This document concerns the UspA domain-containing protein from Desulfocurvibacter africanus, as the target of an 87-residue minibinder.

Target sequence, which may be one domain of the protein: MDVKTILWPTDLSENSLKALDHVRDLASKHGAQVILLYVGIDLKNYFPAYGNYPNPELYERFEEWEQQQARTRLDELCTSRLGGCPKLVTRIASGDAVEEILKVIKECKVDLVVMTSHGHGHGNRQQEILHPGHTAERVSRLSPVPVQLINPYET

Starting binder sequence, the first baseline: DRARRVETFDLDPSQMGARRFFLLLRALLKRFRALPGRVVSVSVSREEVVVAFRNRRGDTLVFRLDTRGASDDTFRRIRRVVEEVVR

Every structure and outcome here is computed, not measured: the effect of each sequence change is inferred from how a structure prediction model rates the interface.

## Variant 1: positions 7, 28 and 32

This variant carries three mutations in the binder: E to L at position 7, in the first strand, and L to A at position 28 and F to Q at position 32, both in the first helix. Predicted binding is reduced, and the starting design stays the baseline. There, E7 forms a salt bridge with the target's R61, L28 covers F62 and F32 lies against W65. The model cannot place the mutated binder with confidence, so its new contacts can't be read. All three mutations remove charge or bulk that the target was meeting, which probably hurts, but their shares can't be separated.

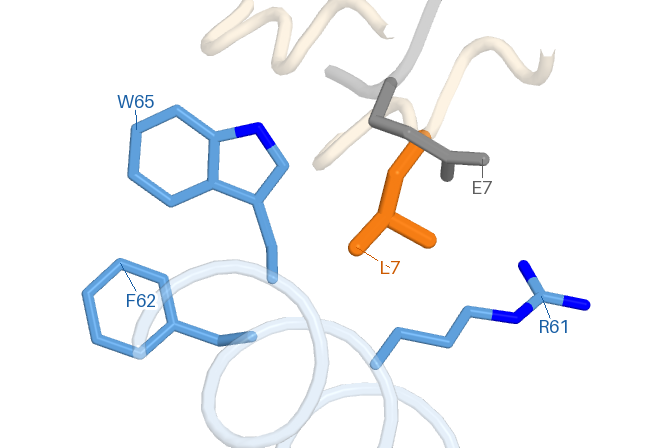
E to L at position 7, near the target's R61, F62 and W65, with the old side chain in gray, the new one in orange and the target's residues in blue. In every panel, a dashed line is a polar contact in that particular model; the description keeps to bonds found in a majority of the models.

## Variant 2: positions 30 and 36

Two mutations fall in the binder's first helix: K to R at position 30 and P to M at position 36, near the helix's end. The variant comes out far ahead in the prediction and becomes the baseline. K30 touches the target's H120, while R30 has no lasting contact. P36 sits against Q69, T72 and R73; M36 gives up the last two and reaches W65 instead. A long, greasy methionine probably suits that aromatic surface. The binder also shifts on the target, however, with F32 now touching F62 and N55 hydrogen-bonding to Q69, so the gain can't be assigned to either mutation.

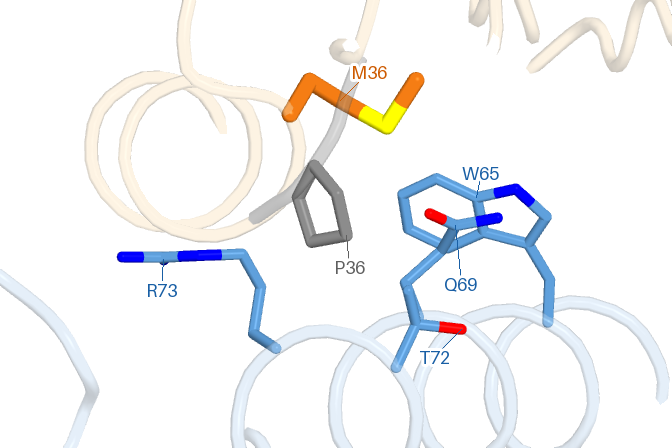
P to M at position 36, with the target's W65, Q69, T72 and R73.

## Variant 3: position 49

The only mutation is V to I at position 49, in the binder's third strand. Predicted binding is unchanged, and the baseline stays. Neither side chain has a lasting contact with the target, so the extra carbon of isoleucine has little to act on there. One contact does disappear elsewhere: the binder's R20 no longer hydrogen-bonds to the backbone of the target's N45. That loss evidently costs little in the prediction.

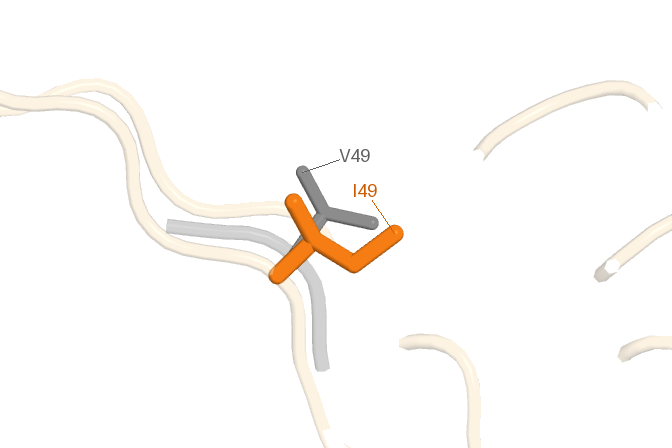
V to I at position 49, where no target residue is close enough to be drawn.

## Variant 4: position 23

Here L becomes K at position 23, in the binder's first helix. The mutation is predicted to be tolerated, with no real change, so the baseline is kept. L23 lies against the target's Y46, and K23 does the same. Lysine carries a charge at its tip but has a long carbon chain below it, which can probably cover the tyrosine much as leucine does.

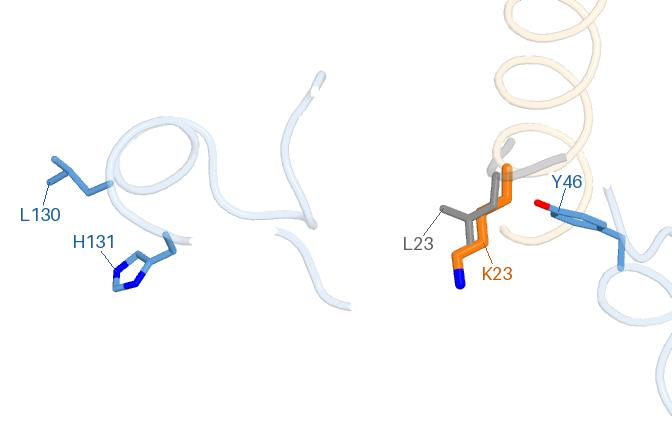
L to K at position 23, with the target's Y46, L130 and H131.

## Variant 5: positions 35 and 61

This variant combines L to R at position 35, late in the binder's first helix, with L to I at position 61, in its fourth strand. It comes out behind in the prediction, and the baseline stands. L35 nestles among the target's Y38, W65, Q69 and A70. R35 keeps Y38 and W65, adding a hydrogen bond to Y38 and a salt bridge with E66, but loses Q69 and A70. I61 still touches W65, as L61 did. The binder shifts too, and M16 and L24 lose their contacts with F47 and Y46. The new salt bridge doesn't rescue the variant, perhaps because a charged side chain is a poor replacement for leucine in a largely greasy setting.

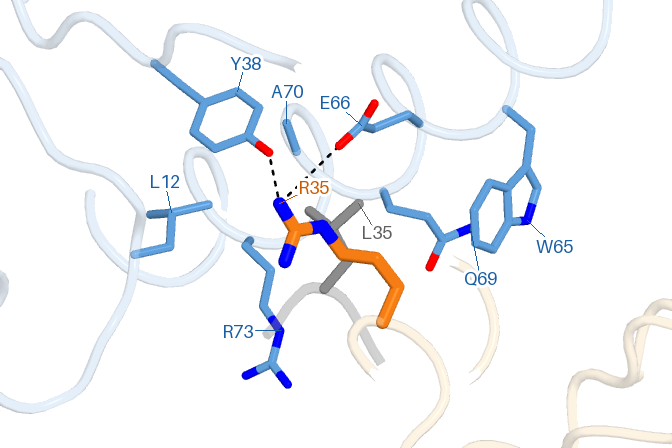
L to R at position 35, with the target's L12, Y38, W65, E66, Q69, A70 and R73.

## Variant 6: position 28

The single mutation is L to M at position 28, in the middle of the binder's first helix. It is predicted to be advantageous, by a plain margin, and M28 joins the baseline. Both side chains rest on the target's F62, so the contact at this position doesn't explain the gain. The differences lie around it: F9 now also touches R61 and W65, and R31 touches F62. In exchange, R20 loses its hydrogen bond to the backbone of N45, R31 its contact with Y38, and A34 its contact with L12. The stronger role of F9 may be what helps.

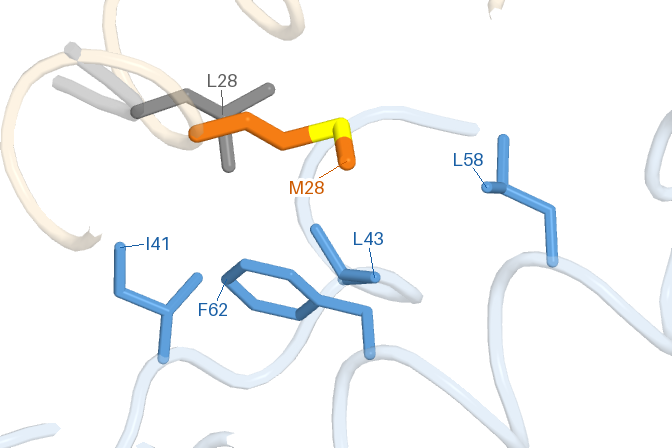
L to M at position 28, with the target's I41, L43, L58 and F62.

## Variant 7: positions 5, 31 and 61

Three mutations arrive together: R to K at position 5, in the binder's first strand; R to I at position 31, in the first helix; and L to P at position 61, in the fourth strand. Predicted binding is reduced, and the baseline is unchanged. R5 only grazes the target's Q68, and K5 has no lasting contact. R31 hydrogen-bonds to Y38, forms a salt bridge with E66 and lies against I41 and F62. I31 still touches I41, F62 and E66, but has no charge to pair with E66, a likely part of the cost. P61 loses the contact with W65 that L61 makes, so position 31 can't take all the blame.

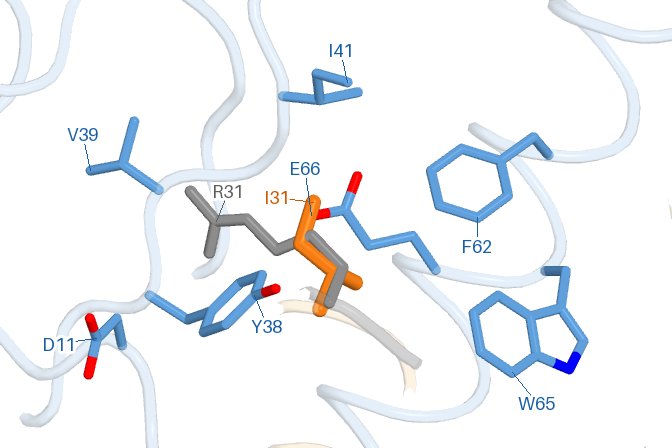
R to I at position 31, with the target's D11, Y38, V39, I41, F62, W65 and E66.

## Variant 8: positions 20, 23 and 27

Along the binder's first helix, R becomes D at position 20, L becomes K at position 23 and A becomes I at position 27. The variant comes out ahead, by a plain margin, and all three mutations enter the baseline. R20 touches the target's P48, whereas D20 sits against F47. K23 keeps Y46 and adds F47. A27 merely brushes I41 and Y46, while I27 settles firmly against both. Isoleucine's extra greasy bulk is a likely contributor. The K at position 23 made no difference alone in an earlier baseline, but the three effects aren't separated here.

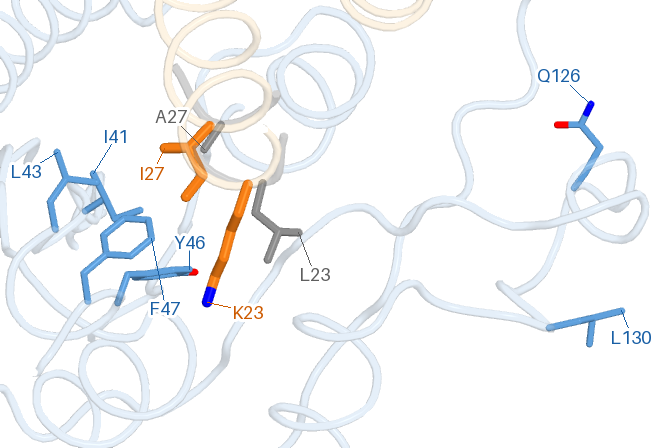
A to I at position 27 and L to K at position 23, with the target's I41, L43, Y46, F47, Q126 and L130.

## Variant 9: positions 28 and 34

Both mutations are in the binder's first helix: M to Q at position 28 and A to Y at position 34. Predicted binding is reduced, and the baseline holds. Q28 still touches the target's F62, as M28 does. Y34 gains a contact with S13, and the backbone at position 34 keeps its hydrogen bond to R73. Nothing is lost from the contact list, so contacts alone don't explain the result. One possibility is that glutamine's polar end is less at ease against F62 than methionine is.

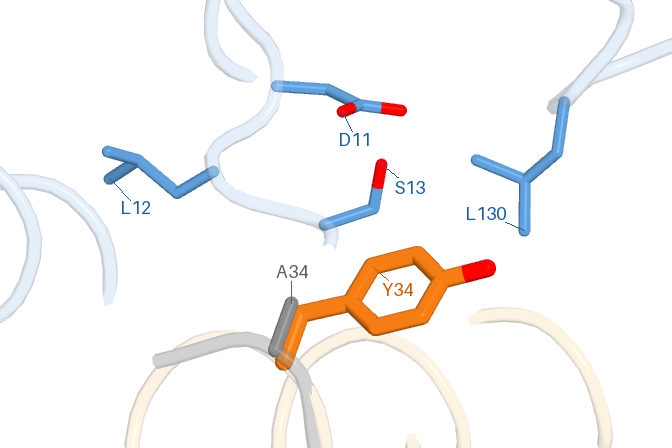
A to Y at position 34, with the target's D11, L12, S13 and L130.

## Variant 10: positions 9 and 20

This variant pairs F to L at position 9, in the binder's first strand, with D to R at position 20, which restores the starting design's residue in the first helix. It falls far behind in the prediction, and the baseline remains. F9 touches the target's L58, R61, F62 and W65. L9 keeps the first three but not W65, probably because leucine is smaller. D20 rests on F47, while R20 only skims F47 and P48. The two contributions can't be divided.

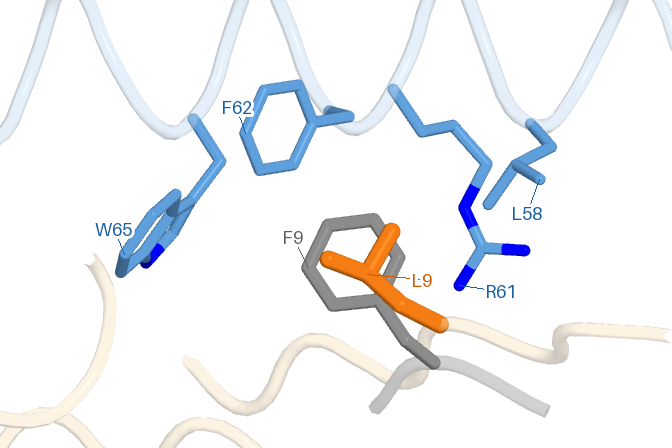
F to L at position 9, with the target's L58, R61, F62 and W65.

## Variant 11: position 34

A to L at position 34, toward the end of the binder's first helix, is tested alone. Predicted binding is unchanged, and the baseline keeps its alanine. L34 adds a contact with the target's S13, and the backbone hydrogen bond to R73 persists. Meanwhile the neighboring L35 lets go of L12. The small gain and small loss may simply offset each other.

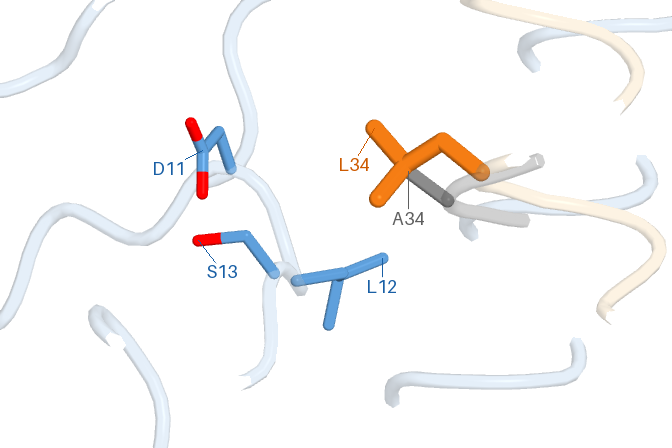
A to L at position 34, with the target's D11, L12 and S13.

## Variant 12: position 35

Position 35 changes alone, from L to N. The mutation is predicted to be damaging, by a plain margin, so L35 stays in the baseline. L35 touches the target's L12, Y38, W65, E66, Q69 and A70, and its backbone hydrogen-bonds to R73. N35 keeps contact with W65 and Q69 and hydrogen-bonds to E66 and R73, but gives up L12, Y38 and A70. Asparagine is smaller and polar, so its new hydrogen bonds probably don't repay the lost greasy cover.

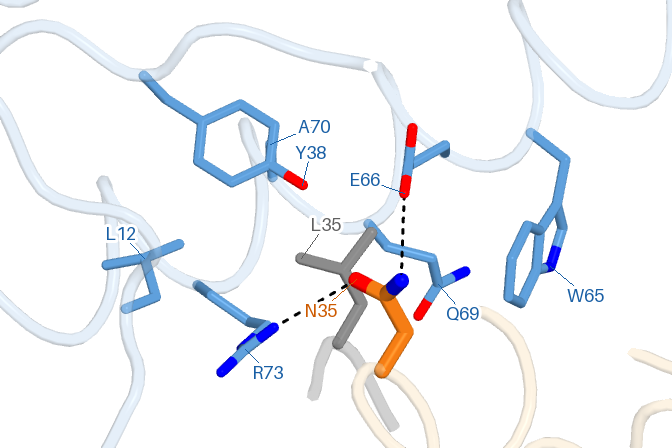
L to N at position 35, with the target's L12, Y38, W65, E66, Q69, A70 and R73.

## Variant 13: positions 10 and 61

The mutations are D to A at position 10, in the binder's first strand, and L to V at position 61, in its fourth. Together they are predicted to be tolerated, and the baseline is unaltered. Position 10 only grazes the target's L58 with either residue. V61 still lies against W65, as L61 does. Valine is slightly smaller but equally greasy, which probably suffices here.

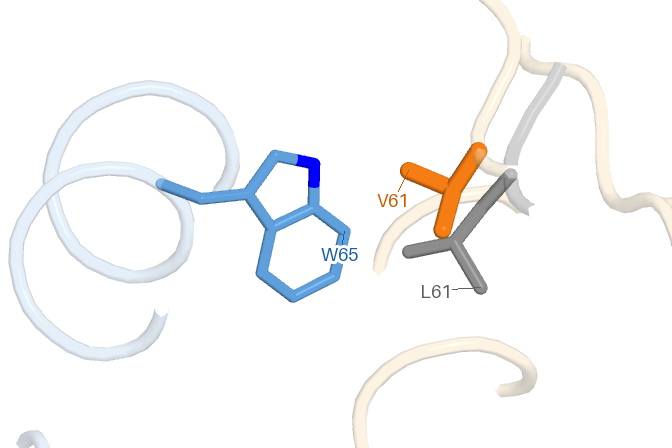
L to V at position 61, with the target's W65.

## Variant 14: positions 9 and 32

F gives way to M at position 9, in the binder's first strand, and to I at position 32, in its first helix. Predicted binding is unchanged, and the baseline keeps both phenylalanines. M9 touches the target's L58, R61, F62 and W65, exactly as F9 does, and I32 retains F62 and W65. It seems that greasy side chains of sufficient reach can serve at both places without an aromatic ring.

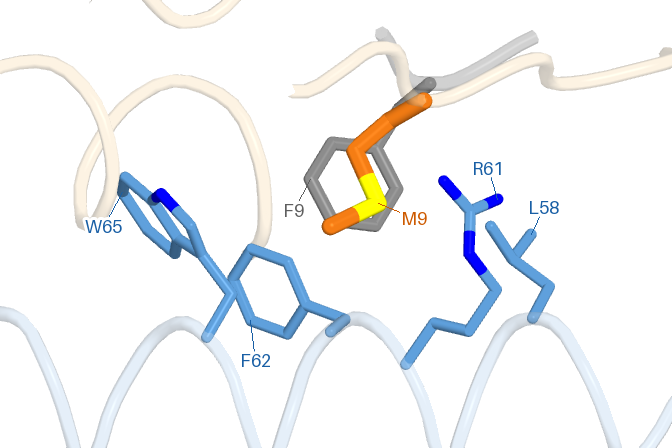
F to M at position 9, with the target's L58, R61, F62 and W65.

## Variant 15: positions 32 and 35

Two glutamates enter the binder's first helix: F to E at position 32 and L to E at position 35. Predicted binding is strongly reduced, and the baseline stays. E32 still touches the target's F62 and hydrogen-bonds to W65. E35 hydrogen-bonds to Y38 and keeps its backbone hydrogen bond to R73, but loses the broad cover L35 gives. Both new side chains sit near E66, and repulsion between these negative charges is a likely cost. D59 and F63 gain contacts with Q69 and F62, without making up the difference.

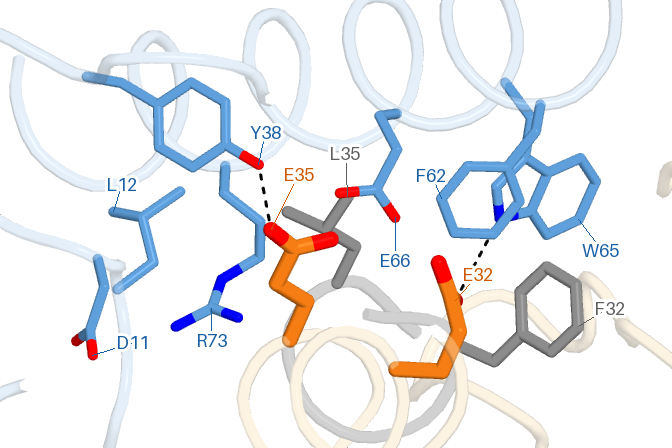
L to E at position 35 and F to E at position 32, with the target's D11, L12, Y38, F62, W65, E66 and R73.

## Variant 16: positions 24 and 57

The last pair is L to Y at position 24, in the binder's first helix, and R to H at position 57, in a loop. The variant lands far behind in the prediction, and the baseline is retained. L24 touches the target's L43, F47 and Y59; Y24 keeps the first two but trades Y59 for P54. R57 forms a salt bridge with E76 and touches T72. H57 stays beside E76 with a hydrogen bond, but loses T72. Histidine is usually uncharged near neutral pH, so a weaker attraction to E76 may contribute, though position 24 could matter as much.

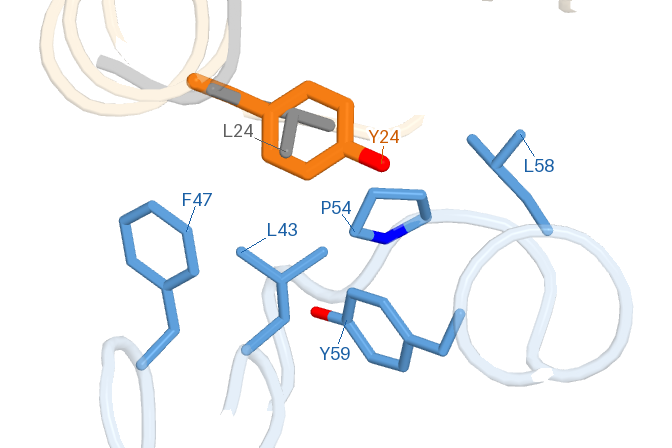
L to Y at position 24, with the target's L43, F47, P54, L58 and Y59.

## The final design

The overall best is the baseline set by variant 8. It differs from the start by D20, K23, I27, M28, R30 and M36, and is predicted to bind far better, with an interface the model places confidently.

Final binder sequence: DRARRVETFDLDPSQMGARDFFKLLRIMLRRFRALMGRVVSVSVSREEVVVAFRNRRGDTLVFRLDTRGASDDTFRRIRRVVEEVVR

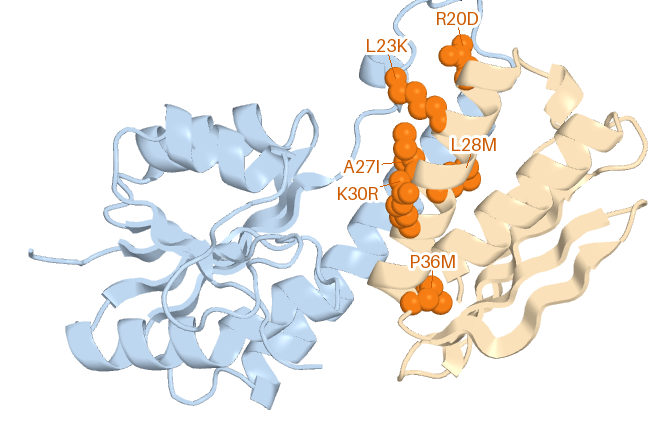
The whole final complex, with the target in pale blue, the binder in pale orange and the side chains that differ from the start as orange spheres.

## What this target wants from a binder

The predictions favor a greasy surface on the binder's first helix and neighboring strands, centered on the target's W65 and F62. Position 35 is the clearest case: leucine is preferred, asparagine alone is damaging, and arginine and glutamate both appear in losing variants. New polar contacts there don't compensate.

Around it, position 9 wants a side chain that reaches W65, with phenylalanine or methionine favored over leucine, though leucine was tried only alongside another mutation. Position 32 accepts phenylalanine or isoleucine; glutamine and glutamate appear only in losing combinations. Position 28 favors methionine over leucine. Position 61 seems content with leucine or valine, while proline loses the contact with W65. Methionine at 36 and isoleucine at 27 belong to winning combinations, so their individual value is likely but unproven. Leucine at 24 looks worth keeping, with the same caution about its paired test.

Charge seems useful at the edges, where it meets its opposite: E7 with the target's R61, R31 with E66, and R57 with E76. Each was lost only in variants with other mutations, so these are sensible defaults rather than settled rules. Negative charge near E66 is best avoided.

Other positions leave more freedom. Position 49 accepts valine or isoleucine, position 34 alanine or leucine, and position 23 leucine or lysine, all with little predicted effect when changed alone.